Q: What is the target?

A: A bacterial protein containing a DUF2853 domain. The site is mostly helical, with both oily and charged side chains.

Q: The target sequence is: MSNYAESIERFVDNVNTAAIEGLVKHLGIALRNPDSATVAASDESELATIRDGFCAKHLEMGAEEADAAIAKVAETMKHDTAKCRVTFYYLLAEAAGKLEKFA

The starting nanobody is: QVQLQESGGGLVQAGGSLRLSCAASERSVHFAASGWFRQAPGREREFLAQILWIGGSTYYAESVKDRTTISRDNAKNTVYLEMNNLNADDTGIYFCAADLDLFLLNENTVDYWGQGTQVTVSS

Backbone model:
Amino acid sequence: MSNYAESIERFVDNVNTAAIEGLVKHLGIALRNPDSATVAASDESELATIRDGFCAKHLEMGAEEADAAIAKVAETMKHDTAKCRVTFYYLLAEAAGKLEKFA
Amino acid sequence: QVQLQESGGGLVQAGGSLRLSCAASERSVHFAASGWFRQAPGREREFLAQILWIGGSTYYAESVKDRTTISRDNAKNTVYLEMNNLNADDTGIYFCAADLDLFLLNENTVDYWGQGTQVTVSS
Repeated sequence: MSNYAESIERFVDNVNTAAIEGLVKHLGIALRNPDSATVAASDESELATIRDGFCAKHLEMGAEEADAAIAKVAETMKHDTAKCRVTFYYLLAEAAGKLEKFA
Repeated sequence: QVQLQESGGGLVQAGGSLRLSCAASERSVHFAASGWFRQAPGREREFLAQILWIGGSTYYAESVKDRTTISRDNAKNTVYLEMNNLNADDTGIYFCAADLDLFLLNENTVDYWGQGTQVTVSS
């Protein structure tokens, strides 16, 4: 089992493990390969995919709100050279107050 | 409005190959995954292959994985399907599909469909 909870605990005090499991299920096939299991925050097209997909469809964010949230999470994770996608999405969902949708 | 356009269908002889392409009309939409389904007469739509736009990971249906290749061209916003060693069971309408999320394509959850292109395999 990957240590998603351990990764996320670096940024939050009380990790919602049920939400982690829900996000792992949501991300599915993307987690099978290193390139899709991590987020390249310098790649604007990858961030746009997160904005237009996950943020818009599941977090109910407008484009400007999503861009701002994504930028903040990327800054929070700036010292992670390989930004875990589960952690990235967890922090986005927490910022949106939507973590419980995945639990 | 995003529209997906398939091309490359038509008549193919048994043992031959098909090479399909699918172009999106709108470059400002950022897909997570694209792929191909087909529907033979009287049958349900069948998943064939998908590719993730991030990282390029591919997934194939077991029934066709040994003779099928999916690929993409990011600059052209186009996805390709190549299938070799065709037989009569490969006859059907081939549909391009795309989704905004990173997940396994499912015919019930796909965000966008192409209109389909007919492939007919003759003996």

How should I read the results?

A: Structures and binding outcomes alike are computed, not measured. Numbering runs sequentially along each chain, not by an antibody scheme, and every swap is in the binder.

Q: Do leucine in place of Phe31, histidine in place of Leu52, arginine in place of Ile54 and threonine in place of Ser57 reduce the binder's hold?

A: Yes, the predicted hold is reduced. Leu52 originally rests on the target's Ile29 and Ala30, and Ile54 on its Ser36, Glu46 and Thr49. Polar replacements may disrupt that packing, but the mutant has no reliable pose.

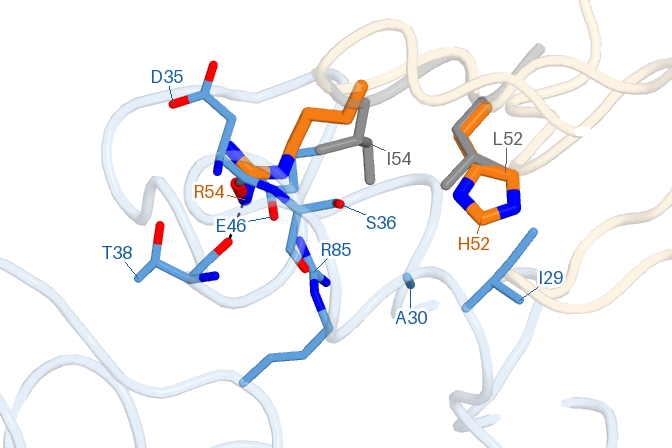
Arginine in place of Ile54 and histidine in place of Leu52 near target Ile29, Ala30 and Glu46, with old side chains gray, new ones orange and target residues blue. Here and below, any dashes link polar atoms that lie close in one sampled model; only those that persist from model to model count as bonds in the text.

Q: Does glutamine in place of His30 strengthen the hold?

A: No, predicted binding gets weaker. This CDR1 position keeps the target's Ser45 and Thr49 and adds a backbone hydrogen bond to Thr49, but loses Ala48. The ring may cover this helix better.

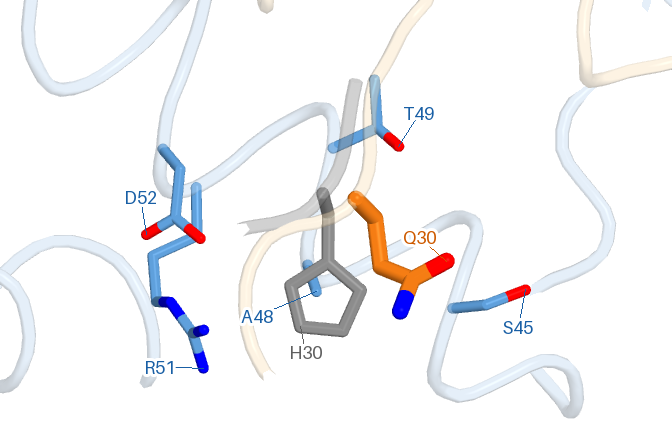
Glutamine in place of His30, near target Ser45, Ala48 and Thr49.

Q: Would lysine in place of Asp99 leave it binding any differently?

A: Yes, more strongly in the prediction, making this the running best. Surprisingly, a CDR3 salt bridge to the target's Lys57 becomes a like-charge pairing, and binder His30 leaves target Thr49. However, binder Phe103 now packs against the target's His26, Phe54 and His58, so a resettled loop may outweigh those costs.

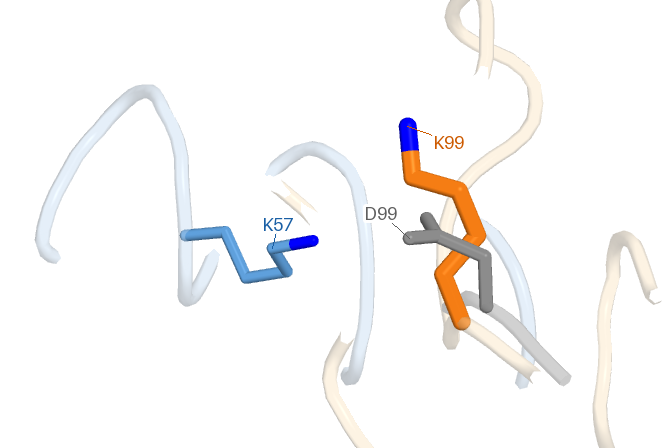
Lysine in place of Asp99, near target Lys57.

Q: What consequence do arginine in place of Leu52, threonine in place of Ser57, phenylalanine in place of Tyr59 and asparagine in place of Lys99 have?

A: Predicted binding becomes much weaker, with no dependable pose. Arginine may suit the oily target Ile29 and Ala30 poorly, though no swap is isolated.

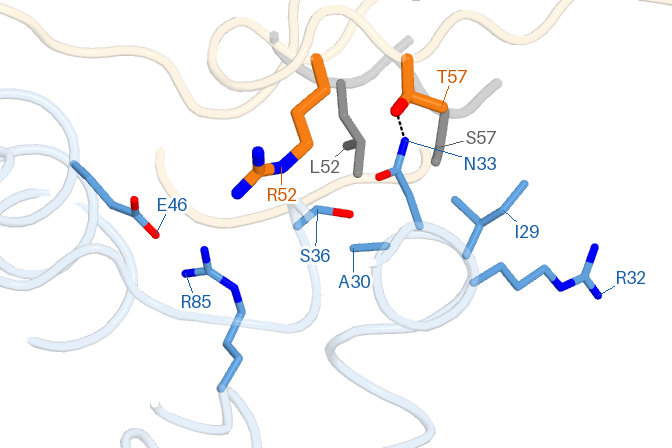
Arginine in place of Leu52 and threonine in place of Ser57, near target Ile29, Ala30 and Asn33.

Q: Good or bad for binding: arginine in place of Leu102?

A: Very bad, as predicted. Leucine lies against the target's Arg85, where another positive charge would plausibly be repelled. The mutant's placement is uncertain.

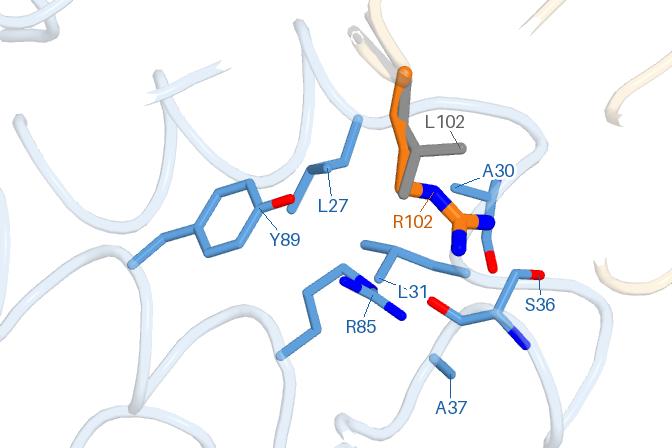
Arginine in place of Leu102, overlaid on the earlier pose near target Ala30 and Arg85.

Q: Glutamine in place of Leu104: keep or toss?

A: Keep; predicted binding improves, giving a new running best. The backbone hydrogen bond to the target's His26 persists, while glutamine adds packing on its Gly28 and a hydrogen bond to its Ile29 backbone, which leucine's side chain cannot make.

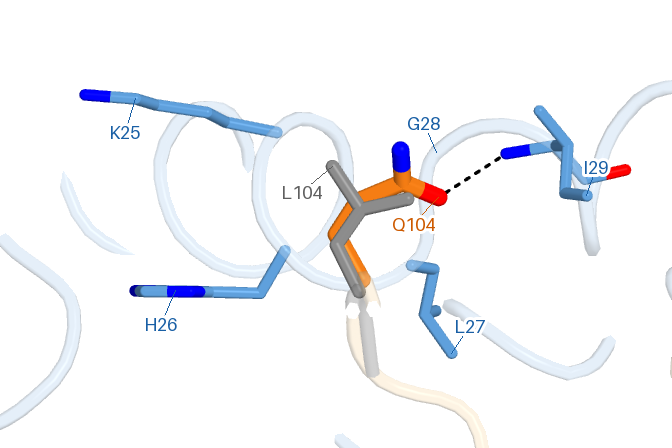
Glutamine in place of Leu104, near target His26, Gly28 and Ile29.

Q: Do isoleucine in place of Leu52, leucine in place of Ile54, methionine in place of Gly55 and histidine in place of Leu100 loosen the hold?

A: Yes, the modelled hold drops sharply. Position 52 loses the target's Ile29 and position 54 its Ser36, although methionine reaches its Asp35 and Ser36. Histidine, like leucine, only grazes the target. CDR2 shape may matter, but the blame cannot be divided.

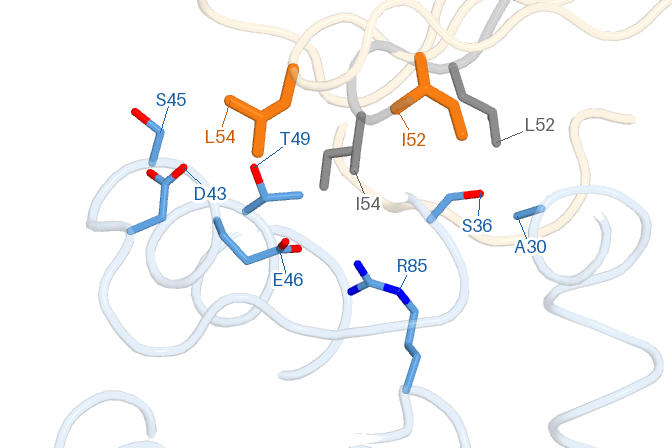
Leucine in place of Ile54 and isoleucine in place of Leu52, near target Ala30, Ser36 and Glu46.

Q: Does aspartate in place of Asn108 strengthen binding?

A: No, predicted binding stays roughly where it was. Neither residue makes lasting contact with the target.

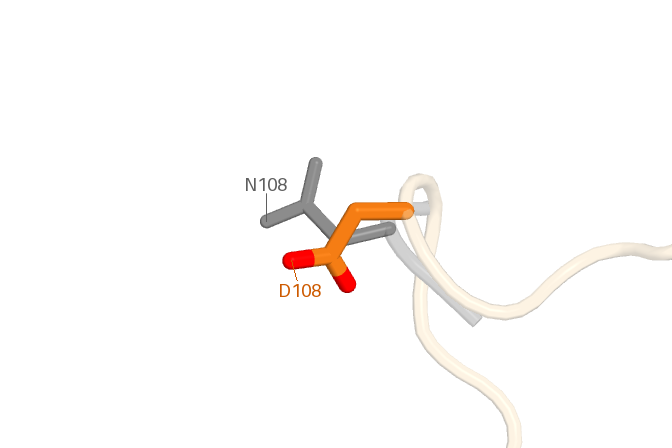
Aspartate in place of Asn108, with no target residue close enough to draw.

Q: Would glutamate in place of Gln104 bind differently from the running best?

A: No, essentially no differently in the model. The backbone bond to target His26 survives, while contacts with its Gly28 and Ile29 disappear, so those alone don't explain glutamine's earlier gain. Gln104 stays.

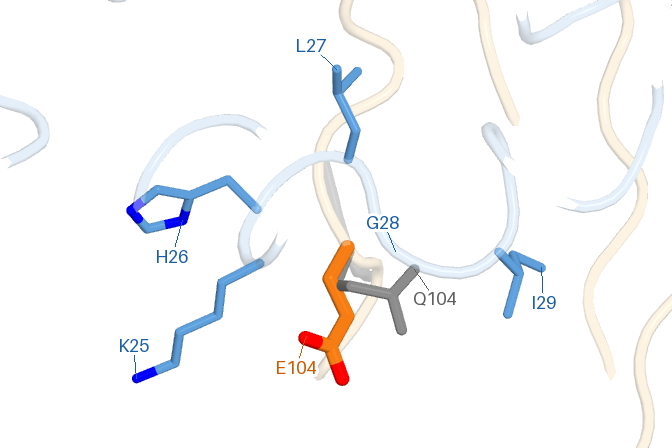
Glutamate in place of Gln104, near target His26, Gly28 and Ile29.

Q: What follows from tyrosine in place of Leu52, alanine in place of Asp101, serine in place of Leu102 and serine in place of Phe103?

A: Expected binding becomes far weaker, with no trustworthy pose. Asp101 pairs with the target's Lys57 and His58, while Phe103 nestles among its His26, Leu27, Phe54, His58, Tyr89 and Phe102. Small replacements probably strip away both anchors.

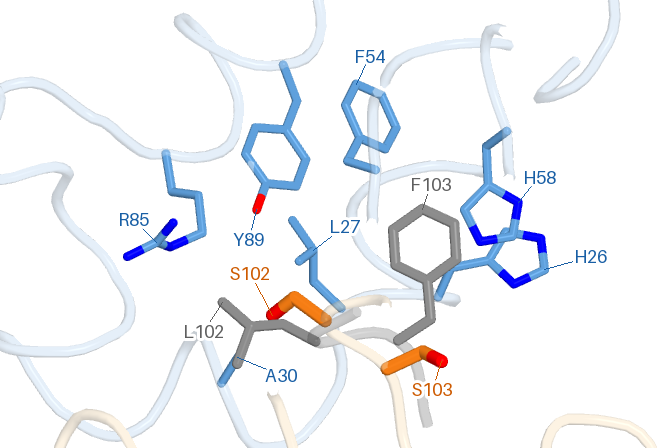
Serine in place of both Phe103 and Leu102, overlaid on the earlier pose near target Phe54, Arg85 and Tyr89.

Q: Good or bad: asparagine in place of Leu52, threonine in place of Ile54, arginine in place of Ser57 and leucine in place of Tyr59?

A: Very bad in the prediction, and no clear pose emerges. Leu52 and Tyr59 both lean on the target's Ile29, so disturbing them together may be costly.

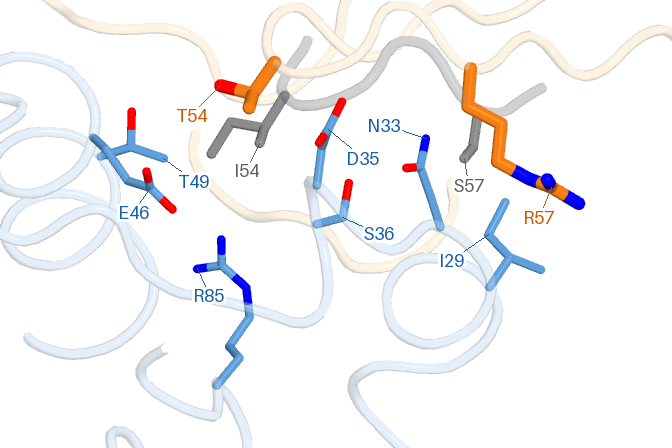
Threonine in place of Ile54 and arginine in place of Ser57, near target Asn33, Ser36 and Glu46.

Q: Threonine in place of Ile54 alone: keep or toss?

A: Either; predicted binding is about the same, and Ile54 stays. Threonine keeps the target's Ser36 but loses Glu46, while binder Tyr59 picks up target Arg32. This swap alone doesn't explain the previous drop.

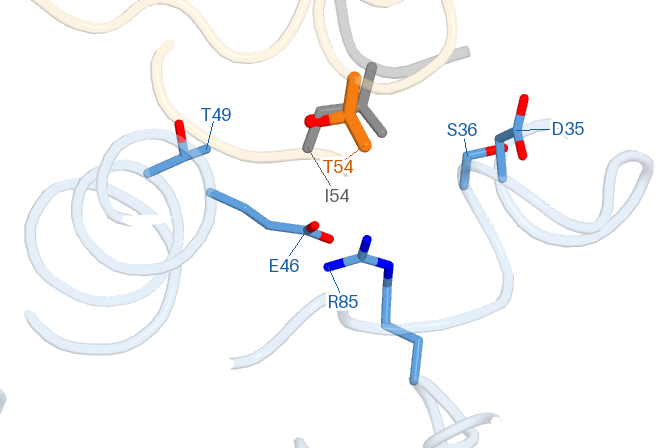
Threonine in place of Ile54, near target Ser36 and Glu46.

Q: Does histidine in place of Phe103 reduce the hold?

A: Yes, the predicted hold is greatly reduced. Of phenylalanine's partners, only target His26 remains, and binder Gln104 loses its backbone bond to it. A smaller, more polar ring apparently cannot fill this largely hydrophobic pocket.

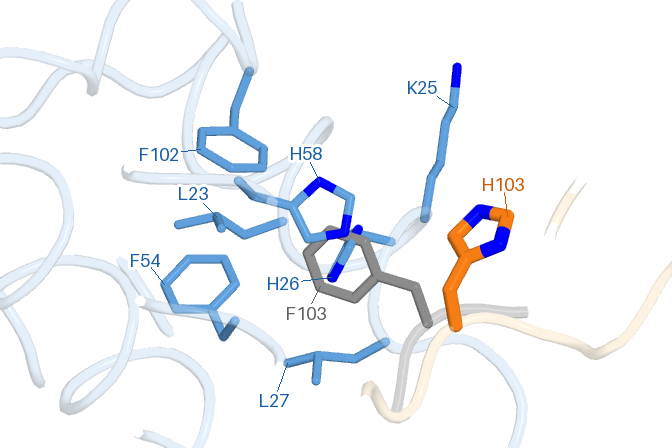
Histidine in place of Phe103, near target His26, Leu27 and Phe54.

Q: Does isoleucine in place of Tyr59 strengthen binding?

A: No, computed binding barely moves. Isoleucine still packs on the target's Ile29, though binder Gln50 loses that contact. An oily side chain seems sufficient in this design, but Tyr59 stays.

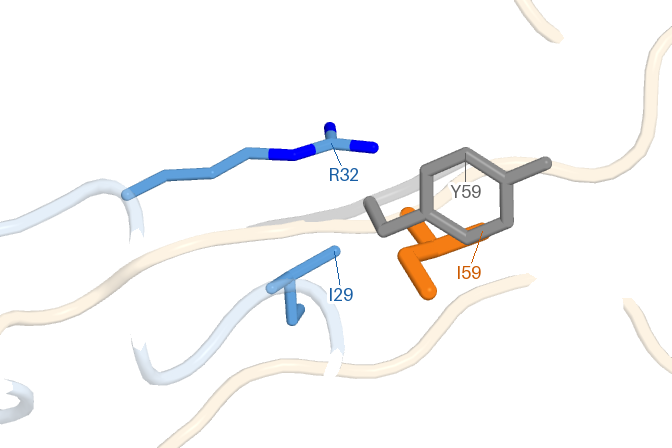
Isoleucine in place of Tyr59, near target Ile29 and Arg32.

Q: Would isoleucine in place of Val29, histidine in place of Ser57, aspartate in place of Asn108 and isoleucine in place of Val110 change binding?

A: Yes, it is predicted to be stronger, and all four enter the running best. Where serine only brushes the target, histidine packs on its Asn33 and hydrogen-bonds to its Asp35. Binder Leu102 also gains target Ala30. The other three make no steady contact, so histidine is a plausible but unproven cause.

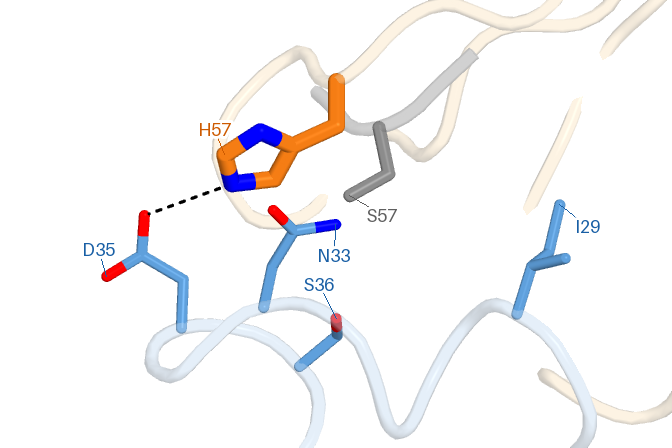
Histidine in place of Ser57, near target Asn33 and Asp35.

Q: What consequence do tyrosine in place of Phe31, alanine in place of Tyr59, proline in place of Thr109 and glycine in place of Asp111 have?

A: Modelled binding becomes much weaker, with no reliable pose. Tyr59 now hydrogen-bonds to the target's Asn33, and Asp111 forms a salt bridge with its Lys57. Neither replacement can do likewise, and proline may also distort CDR3.

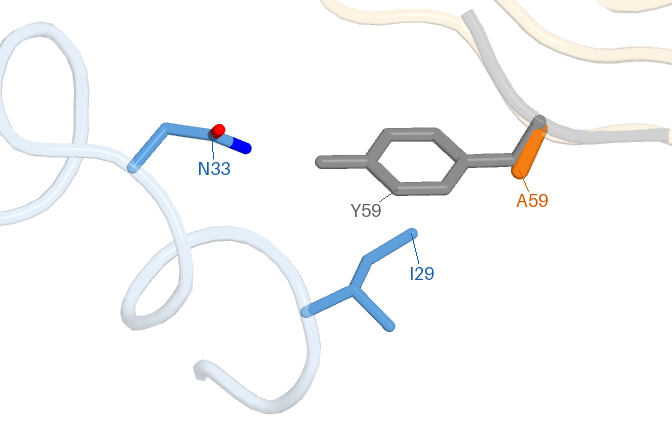
Alanine in place of Tyr59, overlaid on the earlier pose near target Ile29 and Asn33.

Q: Good or bad: glutamate in place of Leu102?

A: Very bad, the predictions say. Rather than pairing with the target's Arg85, glutamate leaves it and Ala30 for His26, which binder Phe103 loses. Since both charges fare badly, this spot probably needs nonpolar packing.

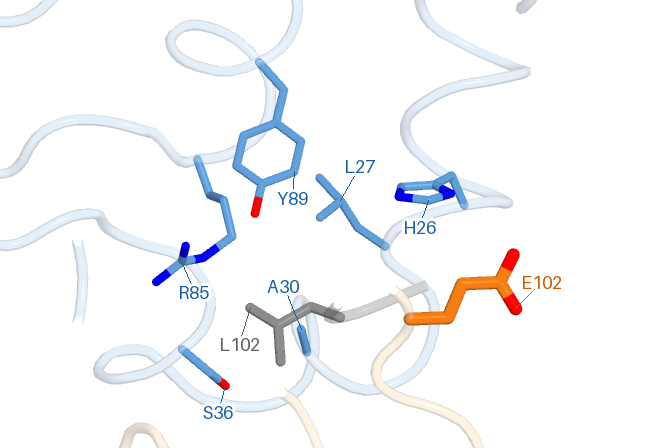
Glutamate in place of Leu102, near target His26, Ala30 and Arg85.

Q: Phenylalanine in place of Leu52, glutamate in place of Tyr59, glycine in place of Asp101 and leucine in place of Phe103: keep or toss?

A: Toss; predicted binding worsens greatly, without a convincing pose. Losing Asp101's salt bridge and Phe103's ring could contribute, as could either CDR2 swap.

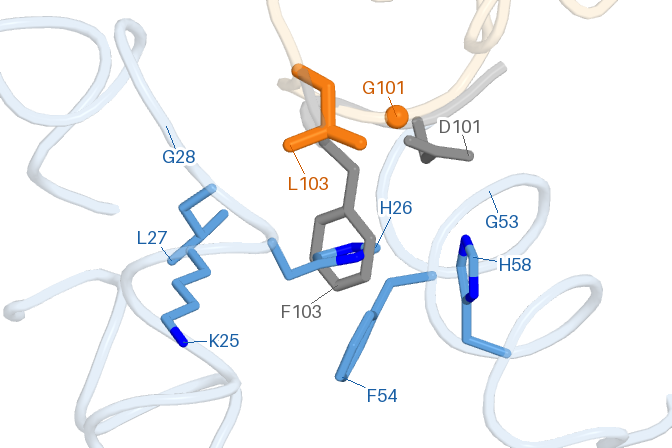
Leucine in place of Phe103 and glycine in place of Asp101, near target His26, Phe54 and His58.

Q: Does arginine in place of Tyr59 loosen the hold?

A: Yes, the predicted hold falls steeply. Arginine still touches the target's Ile29 but loses the hydrogen bond to its Asn33, and binder Leu102 leaves target Ala30. Given isoleucine's earlier tolerance, charge beside this oily patch may be the trouble.

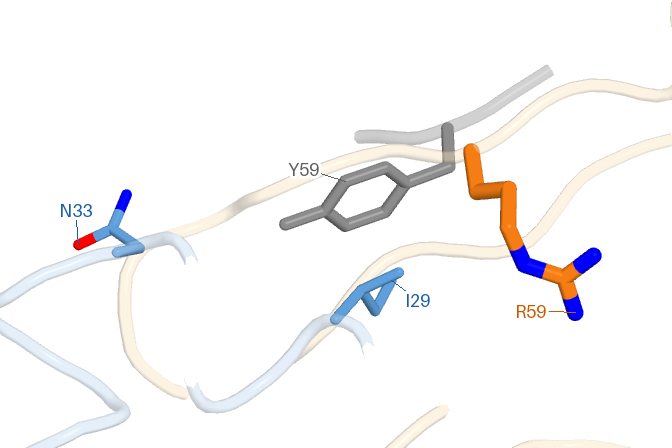
Arginine in place of Tyr59, near target Ile29 and Asn33.

Q: Which design is best overall?

A: The one carrying Ile29, His57, Lys99, Gln104, Asp108 and Ile110. It is predicted to bind far better than the start, with a moderately confident interface.

Its sequence is: QVQLQESGGGLVQAGGSLRLSCAASERSIHFAASGWFRQAPGREREFLAQILWIGGHTYYAESVKDRTTISRDNAKNTVYLEMNNLNADDTGIYFCAAKLDLFQLNEDTIDYWGQGTQVTVSS

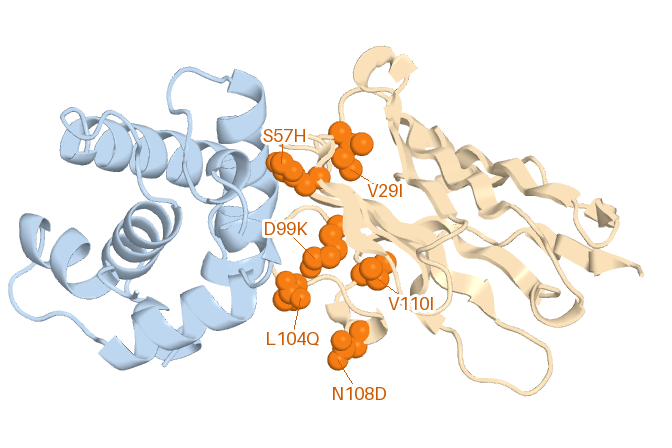
The final complex, with the target pale blue, the binder pale orange and changed side chains as orange spheres.

Q: What does this target want from a binder?

A: In CDR3, the predictions favor phenylalanine at 103 for the target's aromatic pocket, leucine at 102 against its Ala30 and Arg85, and glutamine or glutamate at 104. They prefer lysine to aspartate at 99, while the best design keeps Asp101 and Asp111 paired with target Lys57.

Elsewhere they favor His30 against the target's helix, an uncharged packing residue at 59 and, less certainly, Leu52 on target Ala30 and His57 reaching target Asp35. They argue against charge at 102, histidine at 103, arginine at 59 and changing several packed residues at once.